A protein surface that sets oily side chains among acidic ones poses a double problem: a binder must cover the nonpolar groups without stranding the neighbouring charges away from water. The target here, a thioredoxin-like fold domain-containing protein from Gammaproteobacteria, presented such a surface to a helical minibinder of 74 residues. All structures and binding outcomes described below were predicted by computer rather than measured.

Target sequence: MISQLITVIGFIAMSFSADASSISEEPKFSQPDSRSWVVMVTQPDCSFCVRLEKEILQPLRASGEFREKIRFTTVDIGIAAPLTDFDGTKTTTVAFASRYEGFGTPTLLFLSPRGDPLAPPKYGVPDIIDFYAYEIEETIRNLPPAN

Starting binder sequence: SRLKRLIKEMMEEFVALWKEVKKGDRGKYPEVKRELKKLEKRVEKAKAKPGSSEYRFLEKLLKHIRKLIRKVEQ

A model of the two together, with the target as the first chain:
């Protein structure tokens, strides 16, 4: 019993060190940062989400064009996973997306550092996805400066 | 800007022609081809700074126009 607890405590402490490392990377939305957000609402088995990420969002991130203005992330609504909100309160991925009218996938949300909507959501993809990159870039370019 | 407005107009015109082809009415293909050829020339003459998002968009638009021209010619 005691030797098992010591071994488990030691293993937990090592896991705790890894978790402490993860904890030092505070939940993304509540971290102090002046950059705005581009959030893709996604779910498992969403083929257009995969295409949007691979064909548009990954190249846009890799270009670095907007690295000083925005951050990119995803919110998966396939299950109601835990999520820390902008104000540090606990919510879920589904509740978070619902609050921003992100009811389908893919949906792009454009949010301030404090979580205020900066542009209307972009639902789905256009008929010709290759043109969507320009629309997304123009939306980002026209976002107000973060306060 | 004038270029951003022109790009929006050309994109919308292409999407409309693309939708006409998607309907499958081959009797419309000669007219669609004529409009695609005119649009192709407008895109080729549009000037954008190399490396800009406008430049990248115009390159993609031109490829799509040419692909659709080939489709309506078959």
């Amino acid at each position: 019993m005691i030797s098992q607890l010591i071994t488990v405590i030691g293993f937990i402490a090592m896991s705790f060190s890894a978790d402490a490392s993860s904890i030092s990377e505070e939940p993304k939305f509540s971290q102090p940062d002046s950059r705005s957000w581009v959030v893709m609402v996604t779910q498992p088995d969403c083929s257009f989400c995969v295409r949007l990420e691979k064909e548009i969002l990954q190249p846009l991130r890799a270009s670095g064009e907007f690295r000083e203005k925005i951050r990119f992330t995803t919110v998966d609504i396939g299950i109601a996973a835990p999520l820390t909100d902008f104000d540090g309160t606990k919510t879920t991925t589904v509740a978070f997306a619902s609050r921003y009218e992100g009811f389908g996938t893919p949906t792009l949300l454009f949010l301030s550092p404090r979580g205020d909507p900066l542009a209307p959501p972009k639902y789905g993809v256009p008929d010709i996805i290759d043109f969507y990159a320009y629309e997304i870039e123009e939306t980002i370019r026209n976002l107000p400066p973060a306060n | 800007s004038r270029l951003k407005r022109l790009i929006k107009e050309m994109m919308e015109e292409f999407v409309a022609l693309w939708k006409e082809v998607k309907k499958g009415d081959r009797g419309k293909y000669p007219e669609v081809k004529r409009e695609l050829k005119k649009l192709e020339k407008r895109v080729e003459k549009a000037k954008a700074k190399p490396g800009s998002s406008e430049y990248r968009f115009l390159e993609k638009l031109l490829k799509h126009i040419r692909k659709l021209i080939r489709k309506v010619e078959q």

The site lay along a target helix bearing Asp130, Phe131, Tyr134, Glu135, Glu137, Glu138 and Arg141, with Glu65, Asp127 and Ile128 in nearby loops. The binder met it with helices 1 and 3. Each variant was made from the best design so far and compared with it.

The sequence containing I7F, F57W and H64K was predicted to bind far more loosely than the start. Binder Ile7 and Phe57 had rested against target Tyr134, while binder His64 had hydrogen-bonded to target Asp130. The larger rings may have crowded the interface, but the variant could not be placed reliably, and no single swap could be blamed.

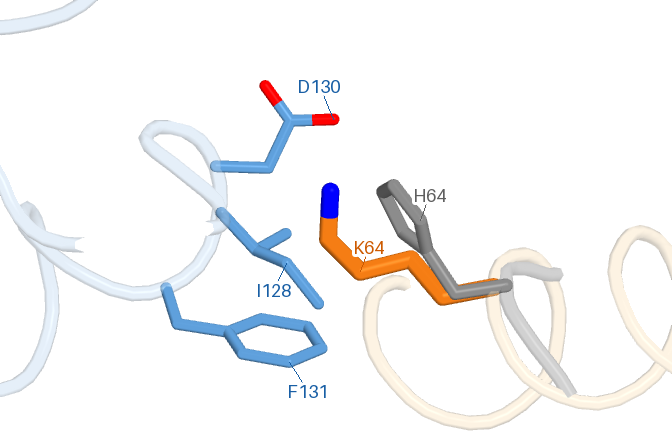
H64K overlaid on the earlier pose near target Ile128, Asp130 and Phe131, with the old side chain gray, the new one orange and target residues blue. Each close-up shows one of several predicted models, with close polar atoms joined by dashes; the text goes by what most predictions agree on, which may be fewer bonds.

Once W18Y, S53D and F57V were made, the binder was expected to grip about as tightly as before, and the start was retained. Binder Tyr18 still lay against target Asp127 and Ile128. On helix 3, Asp53 paired with target Arg141 but approached the target's acidic Glu65 and Glu137, and the smaller Val57 no longer reached target Phe131. Binder Lys22 gained a salt bridge to target Asp127, so gains and losses may have cancelled.

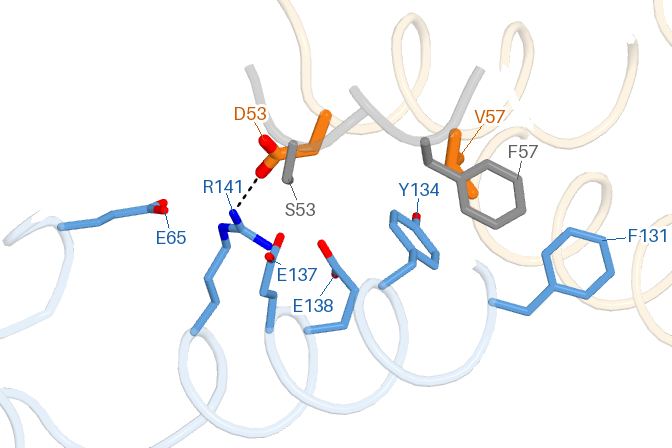
S53D and F57V with target Glu65, Phe131, Tyr134, Glu137, Glu138 and Arg141.

With M11L and F14W, the modelled association deteriorated sharply. Both original helix 1 residues had touched target Phe131, and binder Phe14 had also met target Ile128. A branched leucine or a broader indole might fit this patch poorly, although no dependable structure emerged to test either idea.

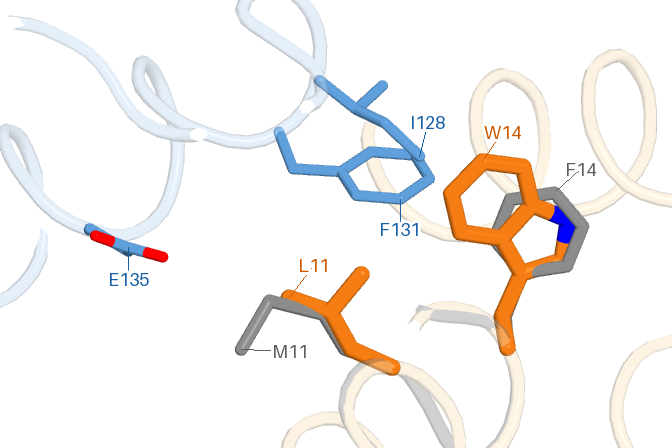
F14W and M11L overlaid on the earlier pose beside target Ile128, Phe131 and Glu135.

The H64R variant showed a loss of predicted affinity. On binder helix 3, arginine replaced the hydrogen bond to target Asp130 with a salt bridge and stayed against target Phe131. The new charge pair perhaps failed to repay the cost of ordering and partly desolvating a long side chain.

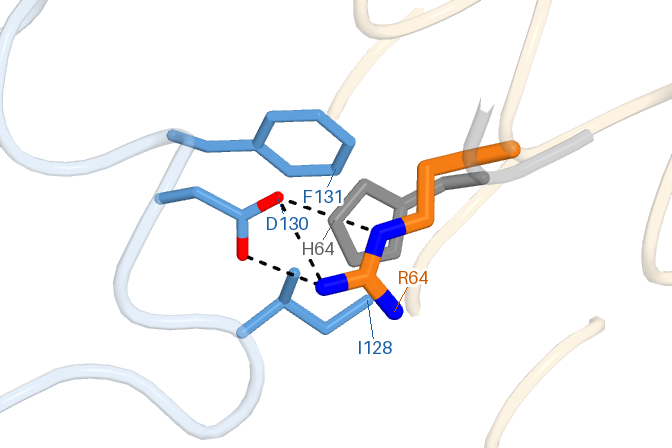
H64R with target Ile128, Asp130 and Phe131.

When K19L was introduced, computed binding weakened. Lys19, on binder helix 1, had formed a salt bridge with target Asp127, which leucine cannot do. That loss may have mattered in the starting design, but the variant's position on the target was uncertain.

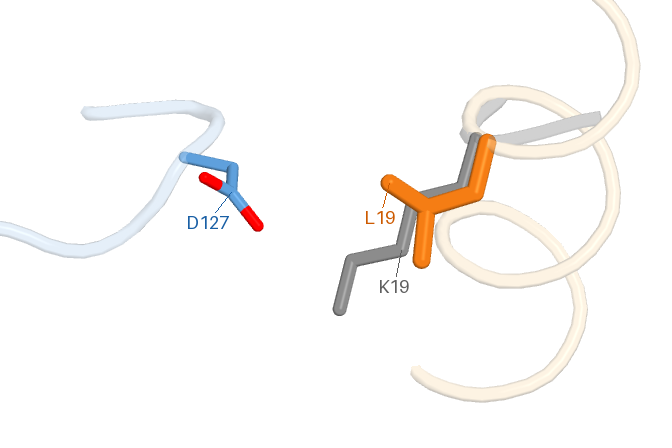
K19L overlaid on the earlier pose near target Asp127.

The swap E54D gave a large predicted improvement and was carried forward. Glu54, on binder helix 3, had leaned on target Tyr134, whereas aspartate, one methylene shorter, hydrogen-bonded to it. Binder Met11 also gained contact with target Glu135. Because the carboxylate remained near target Glu138, better geometry seemed a likelier cause than relief of repulsion.

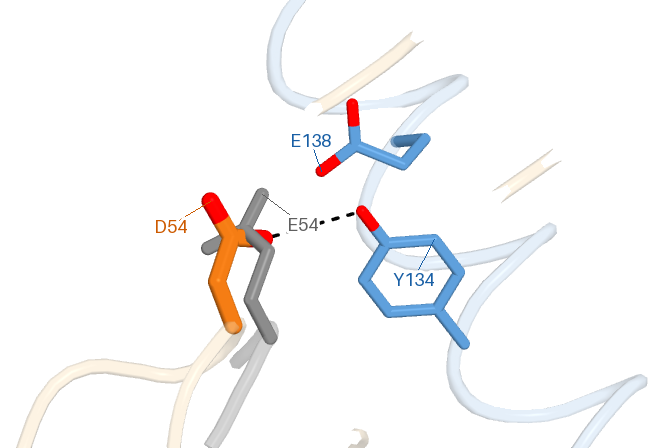
E54D with target Tyr134 and Glu138.

The sequence containing K4F and K22Q was predicted to bind far more loosely than the E54D design. On binder helix 1, Phe4 touched target Tyr134 and Glu138 but gave up lysine's salt bridge to the latter. Binder position 22 had no lasting contact before or after, which suggested, without proving, that the lost bridge was responsible.

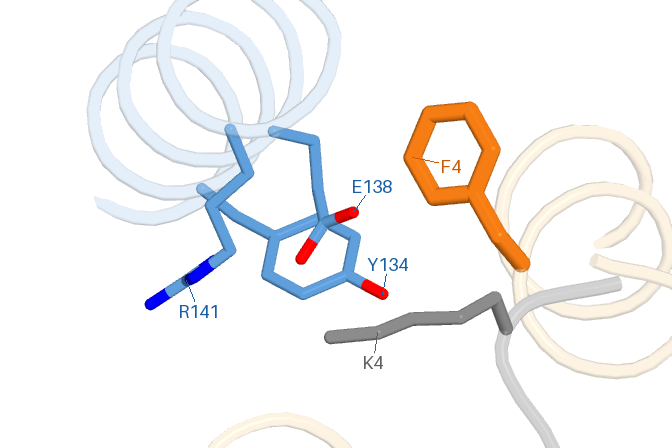
K4F with target Tyr134, Glu138 and Arg141.

Once D54S and K60T were made in helix 3, the binder was expected to grip far more loosely. Its Asp54 had hydrogen-bonded to target Tyr134, and its Lys60 had lain against target Asp130. Neither shorter replacement kept a steady hold, and the binder settled differently, possibly because those contacts had helped to orient it.

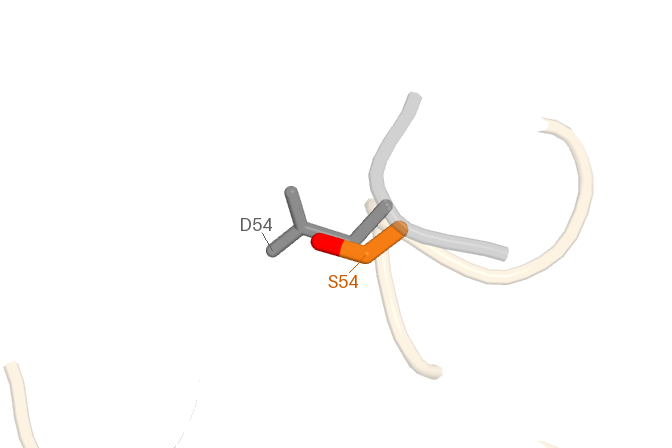
D54S, with the earlier binder overlaid on the new pose.

With F57D and E59Q, the modelled association seemed to hold, and neither swap was adopted. Binder Asp57 abandoned the phenylalanine's contacts with target Phe131 and Tyr134, while binder position 59 remained uninvolved. The contacts did not explain this tolerance, and because the binder sat differently, the result said little about aspartate in the original arrangement.

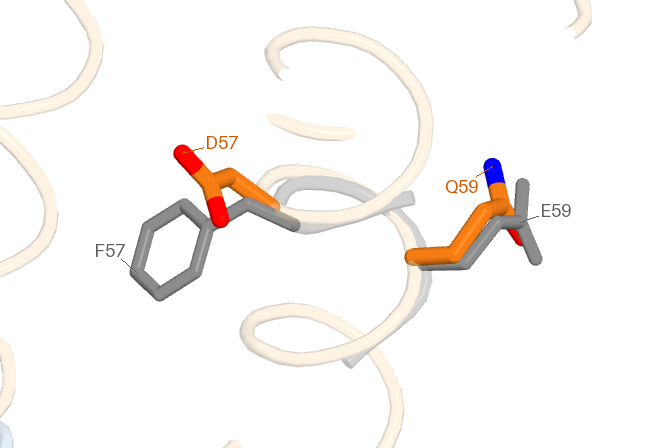
F57D and E59Q, with the earlier binder overlaid on the new pose.

The I7L variant showed a large loss of predicted affinity. Both isomers touched target Tyr134 from binder helix 1, but binder Met11 lost its contact with target Glu135. Moving the branch point by one carbon may have altered how the helix was seated, a reminder that equal size does not mean equal shape.

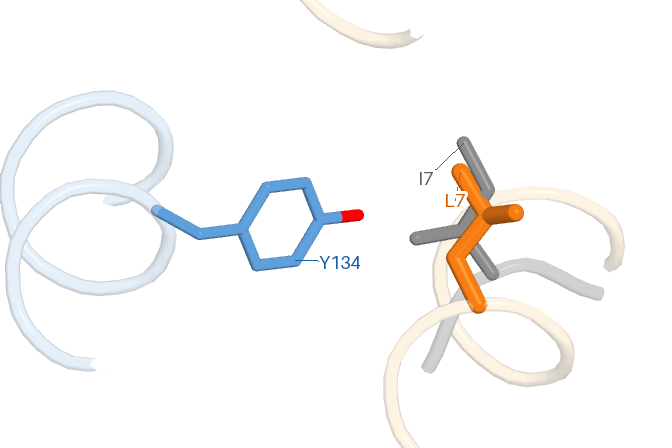
I7L with target Tyr134.

When F14H, K49E and F57D were introduced, computed binding weakened. The binder shifted, and its His14 hydrogen-bonded to target Tyr134 instead of covering target Ile128 and Phe131 as phenylalanine had. Binder Asp57 again made no stable contact, nor did position 49 on helix 2. Removing both phenyl rings from the nonpolar patch plausibly cost more than the new bond returned.

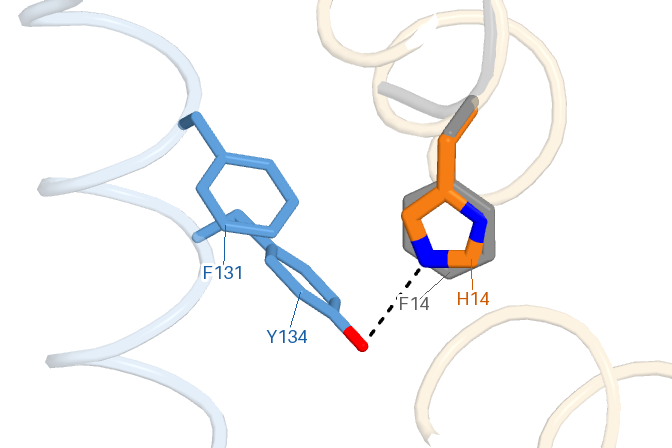
F14H near target Phe131 and Tyr134, with the earlier binder overlaid on the new pose.

The combination of D54S, F57N and L68R was a large predicted regression from the best design so far. It removed the binder's carboxylate partner for target Tyr134 and a ring that had met target Phe131 and Tyr134; binder Leu68 had made no regular contact. Without a trustworthy model of the complex, these helix 3 losses remained only a likely explanation.

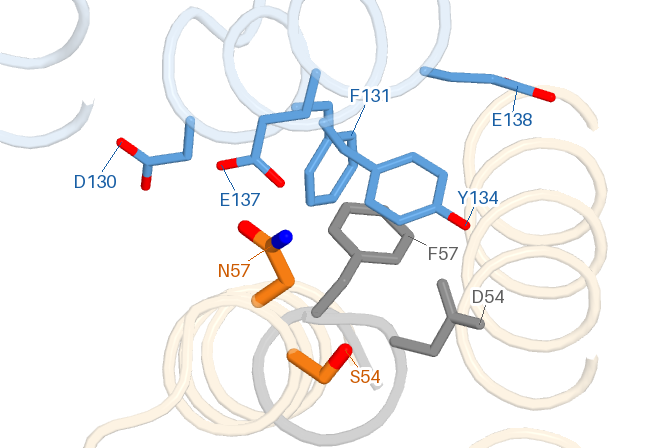
F57N and D54S with target Asp130, Phe131, Tyr134, Glu137 and Glu138.

The sequence containing S53R and L61F was predicted to bind more tightly, and both helix 3 swaps were kept alongside E54D. Binder Arg53 lost serine's hydrogen bond to target Arg141 and put a like charge near it. Binder Phe61 met target Phe131, as leucine had, while binder His64 left that ring. Aromatic packing offered the more obvious benefit, though this variant could not separate the swaps.

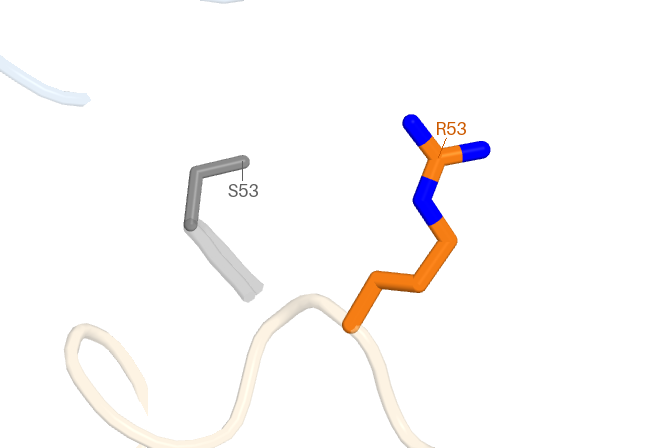
S53R, with the earlier binder overlaid on the new pose.

Once the reversal F61L was made, the binder was expected to grip more loosely, so its Phe61 stayed. Both side chains reached target Phe131, but this comparison isolated the advantage of phenylalanine, which probably came from fuller contact between the rings.

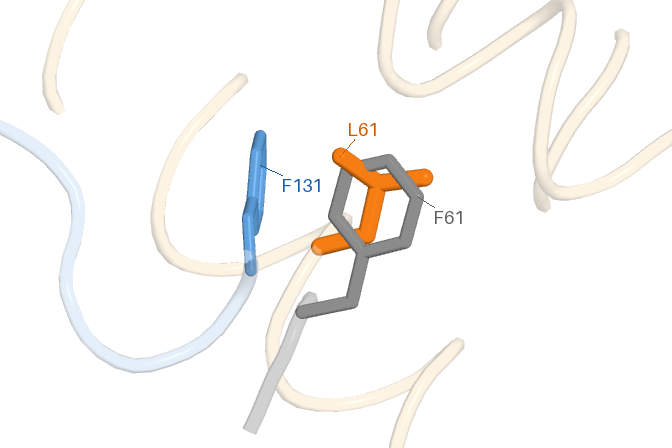
F61L with target Phe131.

With W18Y and Y55E, the modelled association appeared unchanged, and the pair was set aside. Binder Tyr18 preserved tryptophan's packing against target Asp127 and Ile128 and added a hydrogen bond to the aspartate, while binder position 55 stayed out of contact. Such a bond may earn little when it merely replaces one to water.

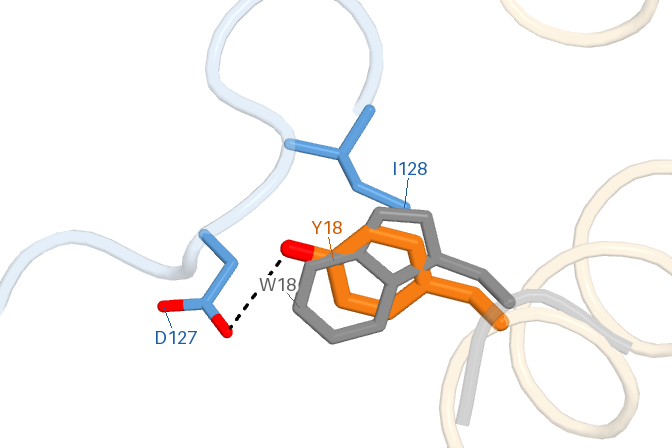
W18Y with target Asp127 and Ile128.

The K19E variant showed roughly equal predicted affinity and was not kept. Binder Lys19 no longer had a consistent partner in this background, and glutamate was tolerated even near the like charge of target Asp127. The contrast with K19L suggested that this position's importance depended on the rest of the interface.

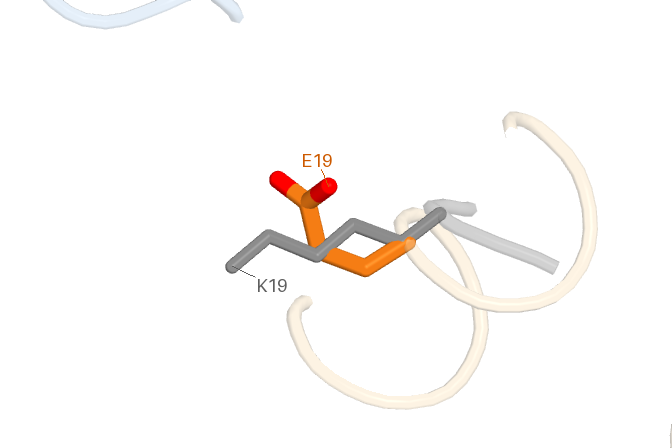
The K19E swap on the binder.

When W18Y, P50A and Y55A were introduced, computed binding improved, and all three were retained. Binder Tyr18 lay against target Asp127 and Ile128 just as tryptophan had. Neither binder position 50, in a loop, nor 55, on helix 3, engaged the target before or after. The contacts left the gain unexplained, and since earlier variants containing W18Y had been neutral, tyrosine alone could not be credited.

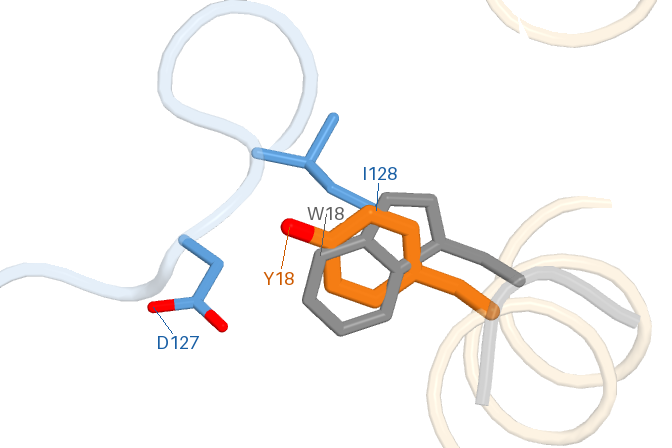
W18Y beside target Asp127 and Ile128.

This last variant was the best overall. It carried W18Y, P50A, S53R, E54D, Y55A and L61F, and was predicted to bind far better than the start, through a confidently modelled interface.

Final binder sequence: SRLKRLIKEMMEEFVALYKEVKKGDRGKYPEVKRELKKLEKRVEKAKAKAGSRDARFLEKFLKHIRKLIRKVEQ

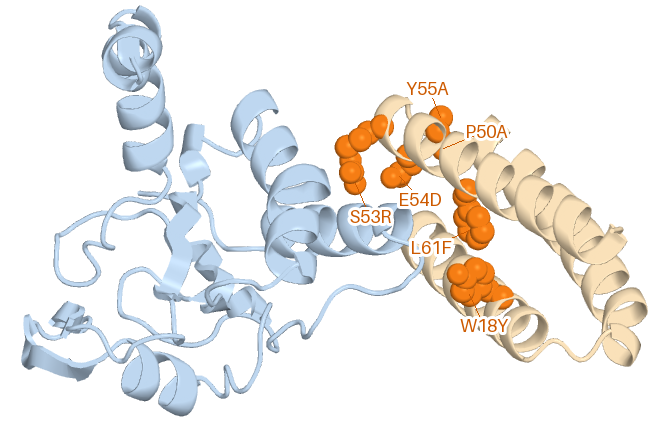
The final complex, with the target pale blue, the binder pale orange and side chains that differ from the start as orange spheres.

For this target, the predictions favored a closely fitted nonpolar cover over its Ile128, Phe131 and Tyr134, supplied by binder Ile7, Met11, Phe14, Val15, Phe57 and Phe61. Shape mattered: isoleucine outperformed leucine at binder position 7, as phenylalanine did at 61. Position 18 accepted tryptophan or tyrosine, and position 57 tolerated smaller residues in some combinations.

Around that core, the predictions favored particular polar side chains on the binder: aspartate at 54 to hydrogen-bond with target Tyr134, histidine rather than arginine at 64 for target Asp130, and probably lysine at 4 for target Glu138. In the final model, binder Lys22 also paired with target Asp127, and binder Arg53 with target Glu137 and Glu138, although neither was tested alone. The predictions argued against combining several changes of shape or bulk in the core, against giving up the binder's Asp54, and against assuming that an added salt bridge or hydrogen bond would be enough to improve a design.